Researcher: The target is an AbrB/MazE/SpoVT family DNA-binding domain-containing protein from Halobacteria.

Target sequence: MTNRIKQSGNGLALQITKPARTAGLVEEDEEGNPKERADIRVFAFDGLLLLLDADRVDDDDVAELAATAARDTSSLHRVMDASIQIAGNGYQVQLPPAEDAGFRVGDQPACTTAPNMLVLATRDTERLASDLETIRHEQLVEANSGG

Starting antibody Fv, numbered sequentially along each chain: VH: QVQLVQSGAEVKKPGASVKVSCKASGYTFTRSAISWVRQAPGQGLEWMGVIYSIGYAEYAQKLQGRVTMTTDTSTSTAYMELRSLRSDDTAVYYCARGPKLKMDVWGQGTTVTVSS VL: DIQMTQSPSSLSASVGDRVTITCRASEDVYIYLSWYQQKPGKAPKLLIYAADNLHTGVPSRFSGSGSGTDFTLTISSLQPEDFATYYCQQNVYTVTFGQGTKLEIK

Folding the sequences together gives this model.
Amino acid sequence: MTNRIKQSGNGLALQITKPARTAGLVEEDEEGNPKERADIRVFAFDGLLLLLDADRVDDDDVAELAATAARDTSSLHRVMDASIQIAGNGYQVQLPPAEDAGFRVGDQPACTTAPNMLVLATRDTERLASDLETIRHEQLVEANSGG
Amino acid sequence: QVQLVQSGAEVKKPGASVKVSCKASGYTFTRSAISWVRQAPGQGLEWMGVIYSIGYAEYAQKLQGRVTMTTDTSTSTAYMELRSLRSDDTAVYYCARGPKLKMDVWGQGTTVTVSS
Amino acid sequence: DIQMTQSPSSLSASVGDRVTITCRASEDVYIYLSWYQQKPGKAPKLLIYAADNLHTGVPSRFSGSGSGTDFTLTISSLQPEDFATYYCQQNVYTVTFGQGTKLEIK
């Protein structure tokens, strides 16, 4: 589920069609036409981008995910709000924070999904991405059982 | 229904500090960022910074070192403290909810006057 | 810091006119530009975010366009309540506002 980071204007963009659908960041009608696209909060760490639907992920859950990534990478370079764009028959996101995280044109980040979340990672951060996926699923189990 | 209510007007002398509060109601406080924006008399809008629920803050470069933004989630209140006040800090100070892209709810403003 | 320059700084127009206000960024801001309206003594109101997304409750006579460095706010048919100051704002690095465009009744 990875595409190459490409140049869009002076910045970086990534096609996210399948992962956006899998993570529930986009909603489509019965005919496959776009209906809704999440507003995305992007956190940039060394070698990792965390993308969250900040309207649907509880604030305590956002804090847990971001703090875990900050601890493991000893960084947090930037937080930015981003929008998902329709691009042809799919979806893309323009990600200026990708440069802050060390990504370049032509990189193929590992893309990990969980409900309302995407994580873009390098080889050095793939285990952290997997940990974040696990944490996100545990957050959802807690919400359903407690509430 | 959704509201941001700010603390009252303040008059300060140069060199003092001011701390403005912004109390949120009608929504889940911890889901949104709070920005602070000021406007000097007859001037445009100047962004001061933003505080996120995780405790991460970003400040305008001009104000770096003089400003601190905090939140108290138990009272749904954001705070902005500006130190070492100067006469050109005289302004109306607004808090605003939402992502930086989409500041959709604004407080009523707090007038801070810095004069000798 | 990314400088945002609005044109014109002020303009006069009549009810029913079509008005355009432009905003230029000193660096690429992609689509990450918003428009606000402010009336004297009031807090700003969000009109448009991410270049062309109309905020909920904003009348459809307002529209936005552009990407990169050049953006436009259009009011298709001015109403009496539209006489105000308009600001653009980028959020790619920190936040900066344009200097404002005052729209006055002719």

All structures and outcomes here are computed predictions, and none has been measured.

In the first step, is the interaction likely to be reinforced by H:p.Arg31Ser? That CDR-H1 arginine forms a salt bridge with target Asp58.

Modeller: Yes, likely reinforced, and this becomes the current lead. H:Ser31 hydrogen-bonds to target Asp59, rests against Asp59 and Val62, and bonds through its backbone to Arg41. A small polar residue may let the loop settle closer, outweighing the lost salt bridge.

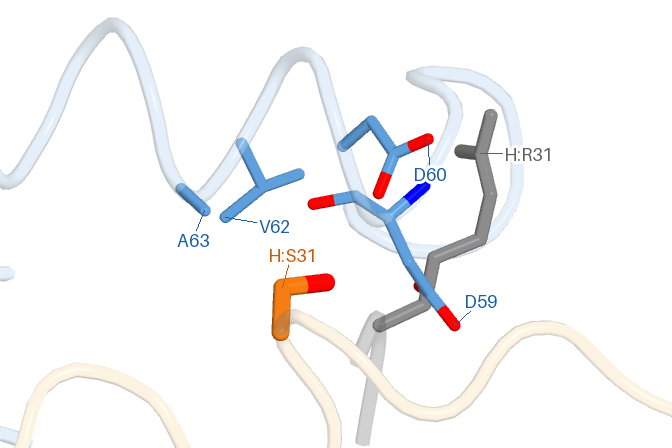
H:p.Arg31Ser near target Asp59, Asp60, Val62 and Ala63, with the old binder laid onto the new pose, the old side chain gray, the new one orange and the target blue. In every panel, a dashed line is a polar contact in that particular model; the text follows the consensus of the predictions, so the two can differ.

Researcher: Rate H:p.Tyr52His: helps, hurts, or neutral? This CDR-H2 tyrosine lies against target Arg41 and Val79.

Modeller: It is predicted to hurt badly, leaving no reliable binding pose. Histidine's smaller, more polar ring probably covers the valine and the arginine's hydrocarbon stem less well.

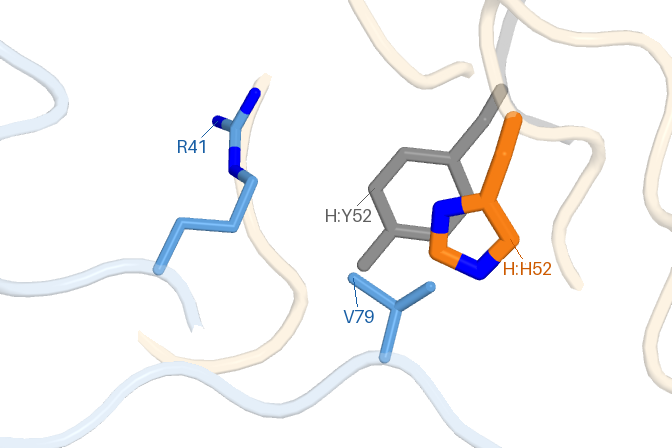
H:p.Tyr52His with target Arg41 and Val79.

Researcher: How would H:p.Pro99Arg change the interaction? The proline, in CDR-H3, sits against target Asp81.

Modeller: It would be expected to weaken it greatly, as the model can no longer place the antibody with confidence. Arginine might seem a natural partner for aspartate, but it may be too long for this space, and target Arg41 is nearby with the same charge.

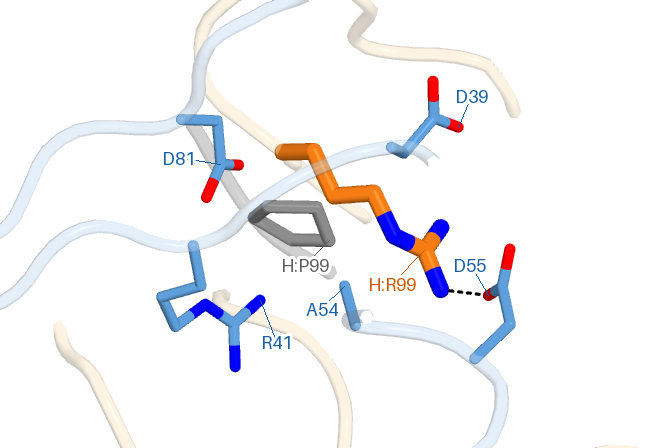
H:p.Pro99Arg with target Asp39, Arg41, Asp55 and Asp81.

Researcher: L:Tyr93 in CDR-L3 only grazes target Arg78. Compare the L:p.Tyr93Glu variant with the current lead: which binds more tightly?

Modeller: Neither; they look about equivalent in the predictions, so the tyrosine stays. The glutamate finds no lasting contact. An opposite charge near an arginine evidently doesn't guarantee a salt bridge.

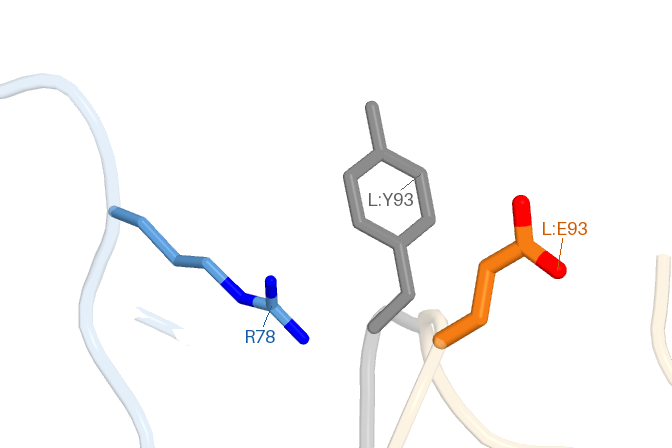
L:p.Tyr93Glu with target Arg78.

Researcher: Would a variant with H:p.Thr30Ser and H:p.Pro99Ser be a stronger or a weaker candidate? H:Thr30 in CDR-H1 now hydrogen-bonds to target Asp60, and H:Pro99 still meets Asp81.

Modeller: Stronger, the predictions suggest, and both swaps are kept. H:Ser30 rests on target Asp59, while H:Ser99 hydrogen-bonds to Asp81. Serine offers that carboxylate a donor without arginine's bulk, which could explain the gain, though neither swap is assessed alone.

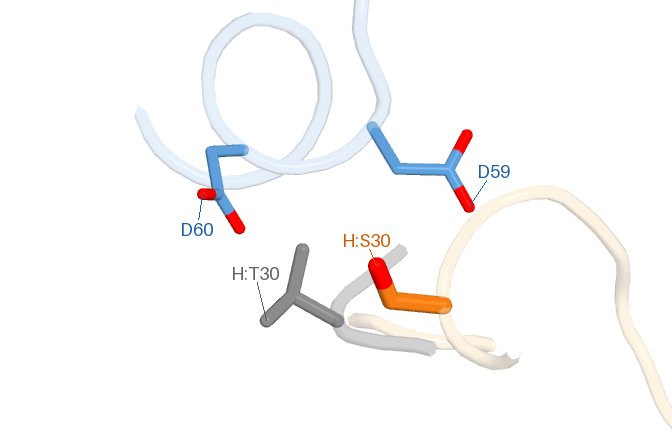
H:p.Thr30Ser with target Asp59 and Asp60.

Researcher: Is the interaction likely to be reinforced by H:p.Glu58Gly with L:p.Tyr49Met? The CDR-H2 glutamate brushes target Val79, and the framework tyrosine brushes Asp39.

Modeller: No, likely undermined severely, with no dependable pose. Such faint contacts don't explain so large a drop. Glycine might loosen CDR-H2, and methionine offers little to an aspartate, but either swap could be responsible.

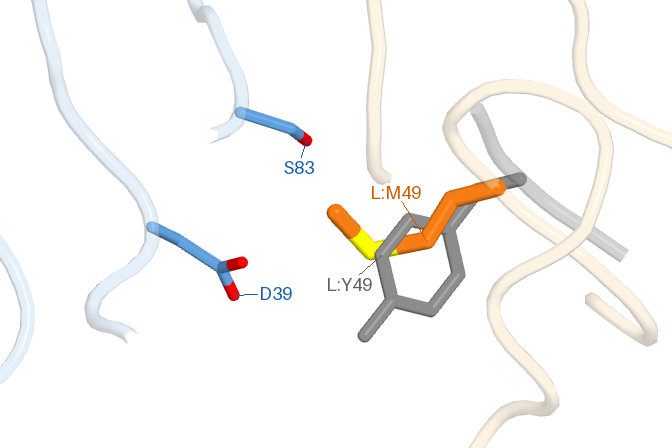
L:p.Tyr49Met with target Asp39 and Ser83.

Researcher: Rate L:p.Tyr49Asn with L:p.Asn91Tyr. L:Tyr49 is still at the edge of target Asp39, and L:Asn91 in CDR-L3 lightly touches Met80 and Asp81.

Modeller: The pair is predicted to help and joins the current lead. L:Asn49 hydrogen-bonds to target Asp39, and L:Tyr91 leans on Asp81. Elsewhere, H:Leu101 gains contact with Asp39 and a backbone hydrogen bond to Asp81, and L:Asp52 forms a salt bridge with Arg37. L:Tyr30 loses touch with target Gly11 and Pro96, and L:Tyr32 with Met80. The antibody seems to settle more snugly around the aspartates, an effect I can only credit to the pair.

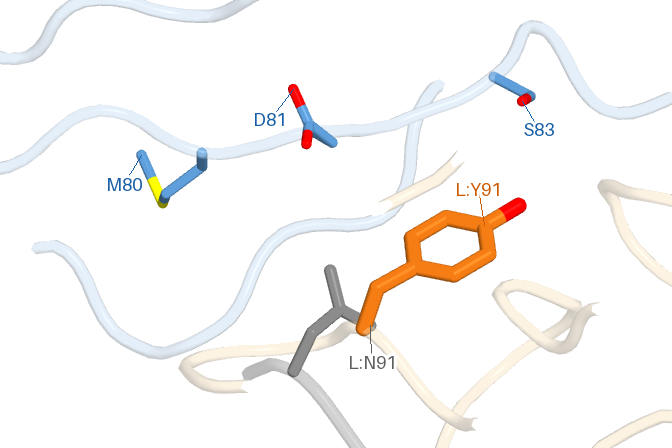
L:p.Asn91Tyr with target Met80, Asp81 and Ser83.

Researcher: How would H:p.Tyr27Leu with H:p.Tyr52Leu change the interaction? H:Tyr27 in CDR-H1 has no stable target contact, while H:Tyr52 covers target Arg41 and Val79.

Modeller: It would weaken it, according to the model. H:Leu27 stays off the target, and H:Leu52 merely skims Phe43. The light chain regains the contacts it just lost, but L:Asp52 loses its salt bridge and H:Ile54 leaves target Ala66. Taken with the histidine result, this suggests position 52 needs a large aromatic ring, although the swap at 27 may contribute.

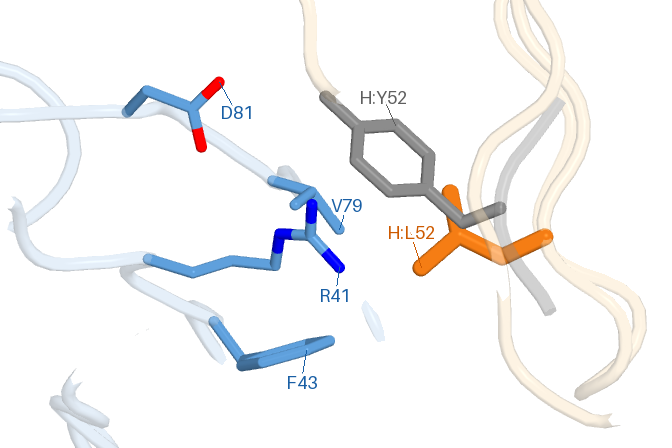
H:p.Tyr52Leu with target Arg41, Phe43, Val79 and Asp81.

Researcher: H:Lys102 in CDR-H3 forms salt bridges with target Asp39 and Asp55, and L:Asn53 in CDR-L2 just reaches Asp39. Which binds more tightly, the current lead or a variant with H:p.Lys102Tyr and L:p.Asn53His?

Modeller: The current lead, by a wide predicted margin; the variant has no convincing pose. Removing a positive charge from an acidic patch is the likeliest cause, though the histidine could share the blame.

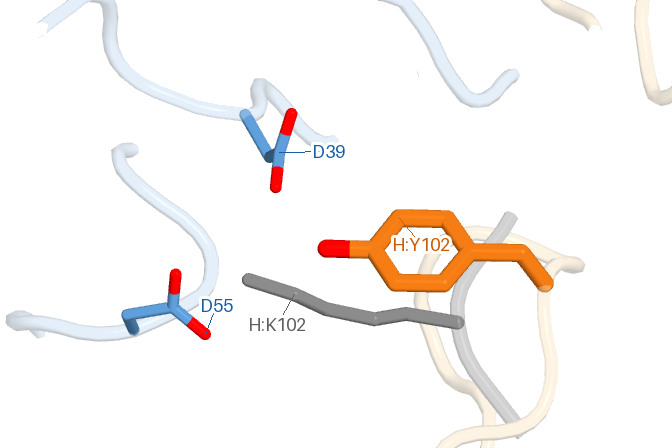
H:p.Lys102Tyr with target Asp39 and Asp55, the variant laid onto the earlier design's pose.

Researcher: Would H:p.Ser53Lys make a stronger or a weaker candidate? This CDR-H2 serine makes only glancing contact with target Ala63.

Modeller: Weaker, it seems from the model. Yet H:Lys53 forms a salt bridge with target Asp60 and lies against Ala63, while L:Tyr30 and L:Tyr32 add contacts. These gains don't explain the result. Perhaps an exposed salt bridge repays too little of the cost of immobilizing a lysine.

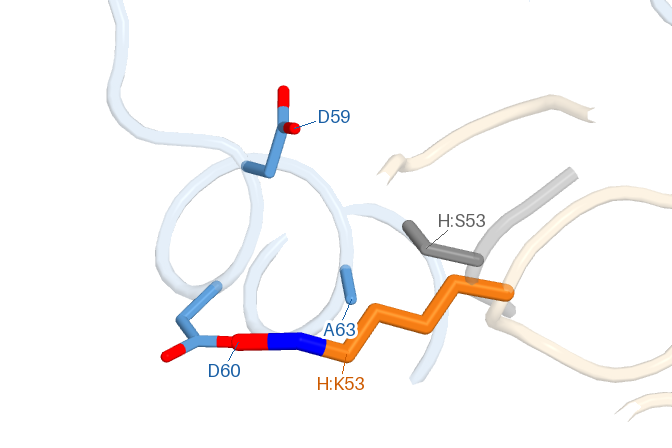
H:p.Ser53Lys with target Asp59, Asp60 and Ala63.

Researcher: Is the interaction likely to be reinforced by H:p.Ser30Thr with L:p.Asn49Tyr? Both restore starting residues. H:Ser30 now grazes target Asp59, and L:Asn49 hydrogen-bonds to Asp39.

Modeller: No, likely undermined, and heavily: the pose becomes uncertain. Both residues were tolerated earlier, so context seems to matter. With L:Tyr91 present, a ring may no longer fit at light-chain position 49, but the threonine's part can't be separated out.

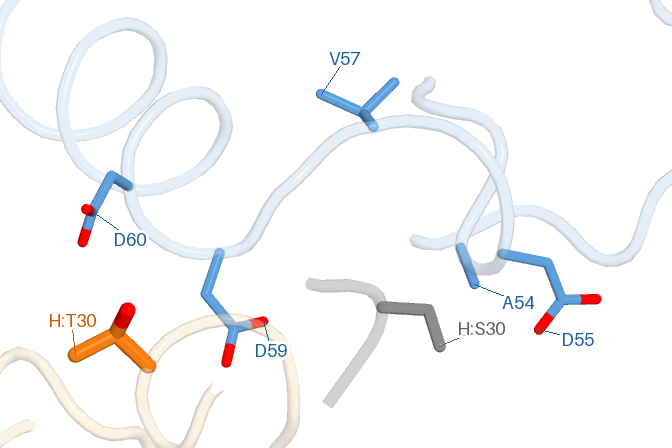
H:p.Ser30Thr with target Asp55, Val57, Asp59 and Asp60, the variant laid onto the earlier design's pose.

Researcher: Rate H:p.Ser99Gln with L:p.Glu27Leu. The serine now hydrogen-bonds to target Arg41 and Asp81, and the CDR-L1 glutamate brushes Asn10.

Modeller: The pair hurts greatly in the predictions, and no clear pose emerges. Glutamine can hydrogen-bond too, so length may be the problem. That fits position 99 accepting proline and serine but not arginine, though the leucine may also matter.

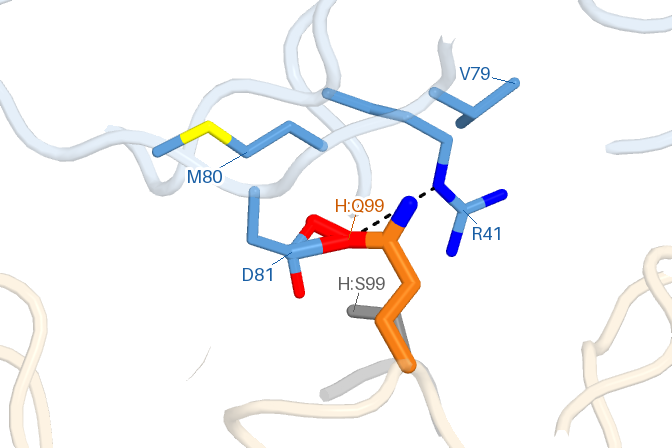
H:p.Ser99Gln with target Arg41, Val79, Met80 and Asp81.

Researcher: How would H:p.Tyr56Ser change the interaction? This CDR-H2 tyrosine lies across target Leu76, Arg78 and Val79.

Modeller: It would weaken it sharply, the model suggests, leaving no trustworthy pose. Serine keeps a hydroxyl but lacks the ring, so covering this largely nonpolar surface is probably what counts.

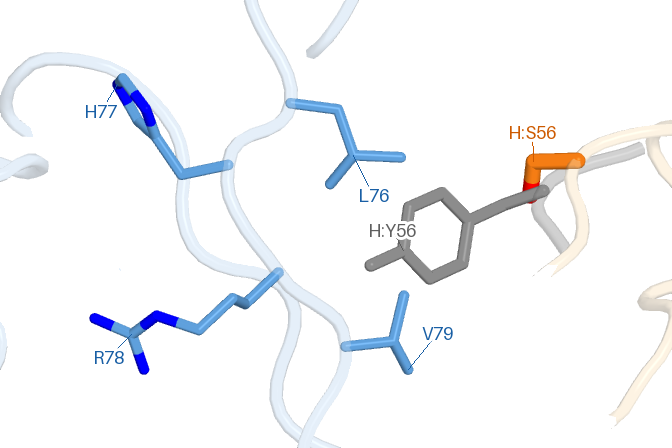
H:p.Tyr56Ser with target Leu76, His77, Arg78 and Val79, the variant laid onto the earlier design's pose.

Researcher: L:Asp28 in CDR-L1 skims target Gly9, and L:Ala50 in CDR-L2 skims Asp39 and Ser83. Which binds more tightly, the current lead or a variant with L:p.Asp28Asn and L:p.Ala50Asn?

Modeller: The current lead is predicted to, by far. The variant can't be placed reliably, and the light contacts don't show why. Asparagine might crowd the space that alanine occupies, or the lost charge might matter.

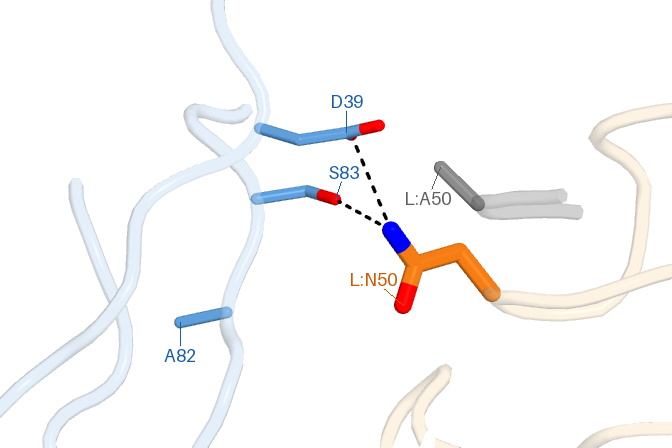
L:p.Ala50Asn with target Asp39, Ala82 and Ser83.

Researcher: Would L:p.Tyr30Gly with L:p.Tyr32Ala make a stronger or a weaker candidate? In CDR-L1, L:Tyr30 meets target Gln94 and Leu95, and L:Tyr32 meets Ala82, Ser83 and Gln94. They hydrogen-bond to the backbone of Leu95 and Gln94, respectively.

Modeller: Much weaker, it seems, with no settled pose predicted. Tyrosine can both cover a strand and bond to its backbone, and these tiny replacements probably leave a gap. How much each ring contributes remains open.

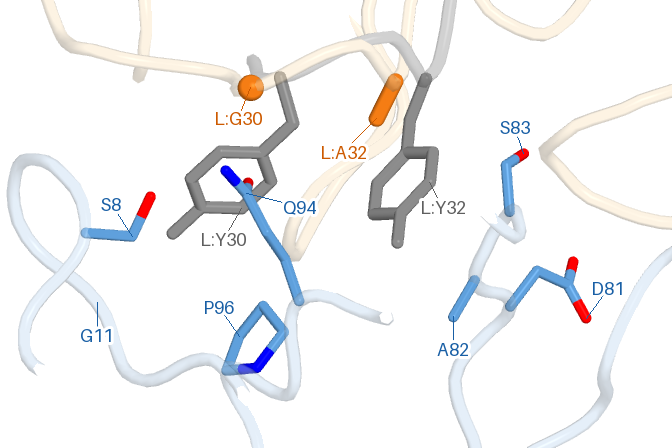
L:p.Tyr32Ala and L:p.Tyr30Gly with target Ala82, Ser83, Gln94 and Pro96.

Researcher: Is the interaction likely to be reinforced by H:p.Lys102Phe with L:p.Ile31Leu? The lysine pairs with target Asp39 and Asp55, and the CDR-L1 isoleucine rests on Gln85.

Modeller: No, likely undermined to a large degree, again without a credible pose. Both aromatic replacements of H:Lys102 fare badly, which points to the lost charge, although each comes with a second swap.

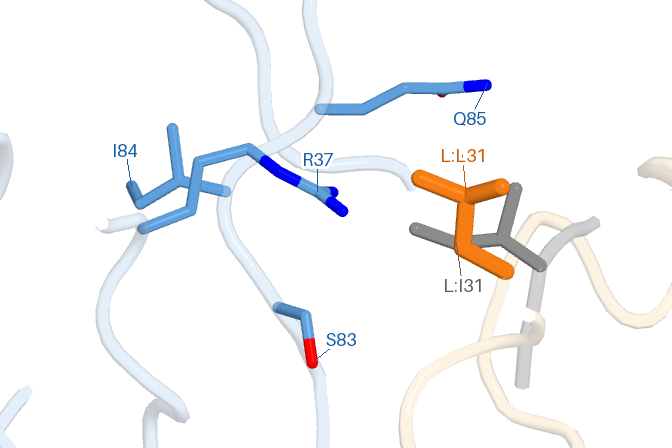
L:p.Ile31Leu with target Arg37, Ser83, Ile84 and Gln85, the variant laid onto the earlier design's pose.

Researcher: Rate H:p.Leu101Met. This CDR-H3 leucine sits against target Asp39 and Asp81, and its backbone hydrogen-bonds to Asp81.

Modeller: It is predicted to help and becomes the current lead. H:Met101 makes the same contacts, so they don't explain the gain. Its flexible, unbranched side chain may simply fit the space better.

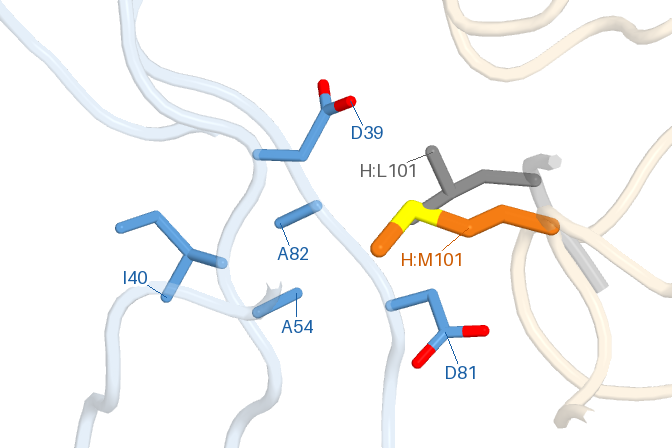
H:p.Leu101Met with target Asp39, Ile40, Ala54, Asp81 and Ala82.

Researcher: Which design is best overall?

Modeller: That one, which is predicted to bind far better than the start, with a confidently modelled interface. It carries H:p.Thr30Ser, H:p.Arg31Ser, H:p.Pro99Ser, H:p.Leu101Met, L:p.Tyr49Asn and L:p.Asn91Tyr.

Its sequence: VH: QVQLVQSGAEVKKPGASVKVSCKASGYTFSSSAISWVRQAPGQGLEWMGVIYSIGYAEYAQKLQGRVTMTTDTSTSTAYMELRSLRSDDTAVYYCARGSKMKMDVWGQGTTVTVSS VL: DIQMTQSPSSLSASVGDRVTITCRASEDVYIYLSWYQQKPGKAPKLLINAADNLHTGVPSRFSGSGSGTDFTLTISSLQPEDFATYYCQQYVYTVTFGQGTKLEIK

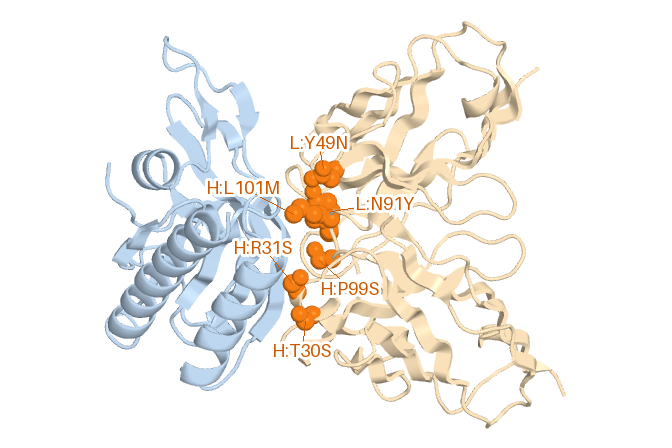
The whole final complex, with the target pale blue, the binder pale orange and the side chains that differ from the start as orange spheres.

Researcher: What does this target want from a binder?

Modeller: The predictions favor a close fit around target Asp39, Asp55 and Asp81. That means a positive charge at H:Lys102, a small hydrogen-bonding residue at H:Ser99, and a flexible nonpolar one at H:Met101, with L:Asn49 bonding to Asp39 and L:Tyr91 against Asp81.

On either side, they favor large aromatic rings: H:Tyr52 and H:Tyr56 over the target's Leu76 to Val79 stretch, and L:Tyr30 and L:Tyr32 over its strands at Ala82, Ser83, Gln94 and Leu95. By the helix at target Asp59, they favor small polar residues such as H:Ser31.

They argue against shrinking those tyrosines, lengthening heavy-chain position 99 or removing the charge at H:Lys102, though some of that evidence comes from paired swaps. They also argue against adding a charge just because an opposite one is nearby: none of the swaps that introduce a charge is predicted to improve binding.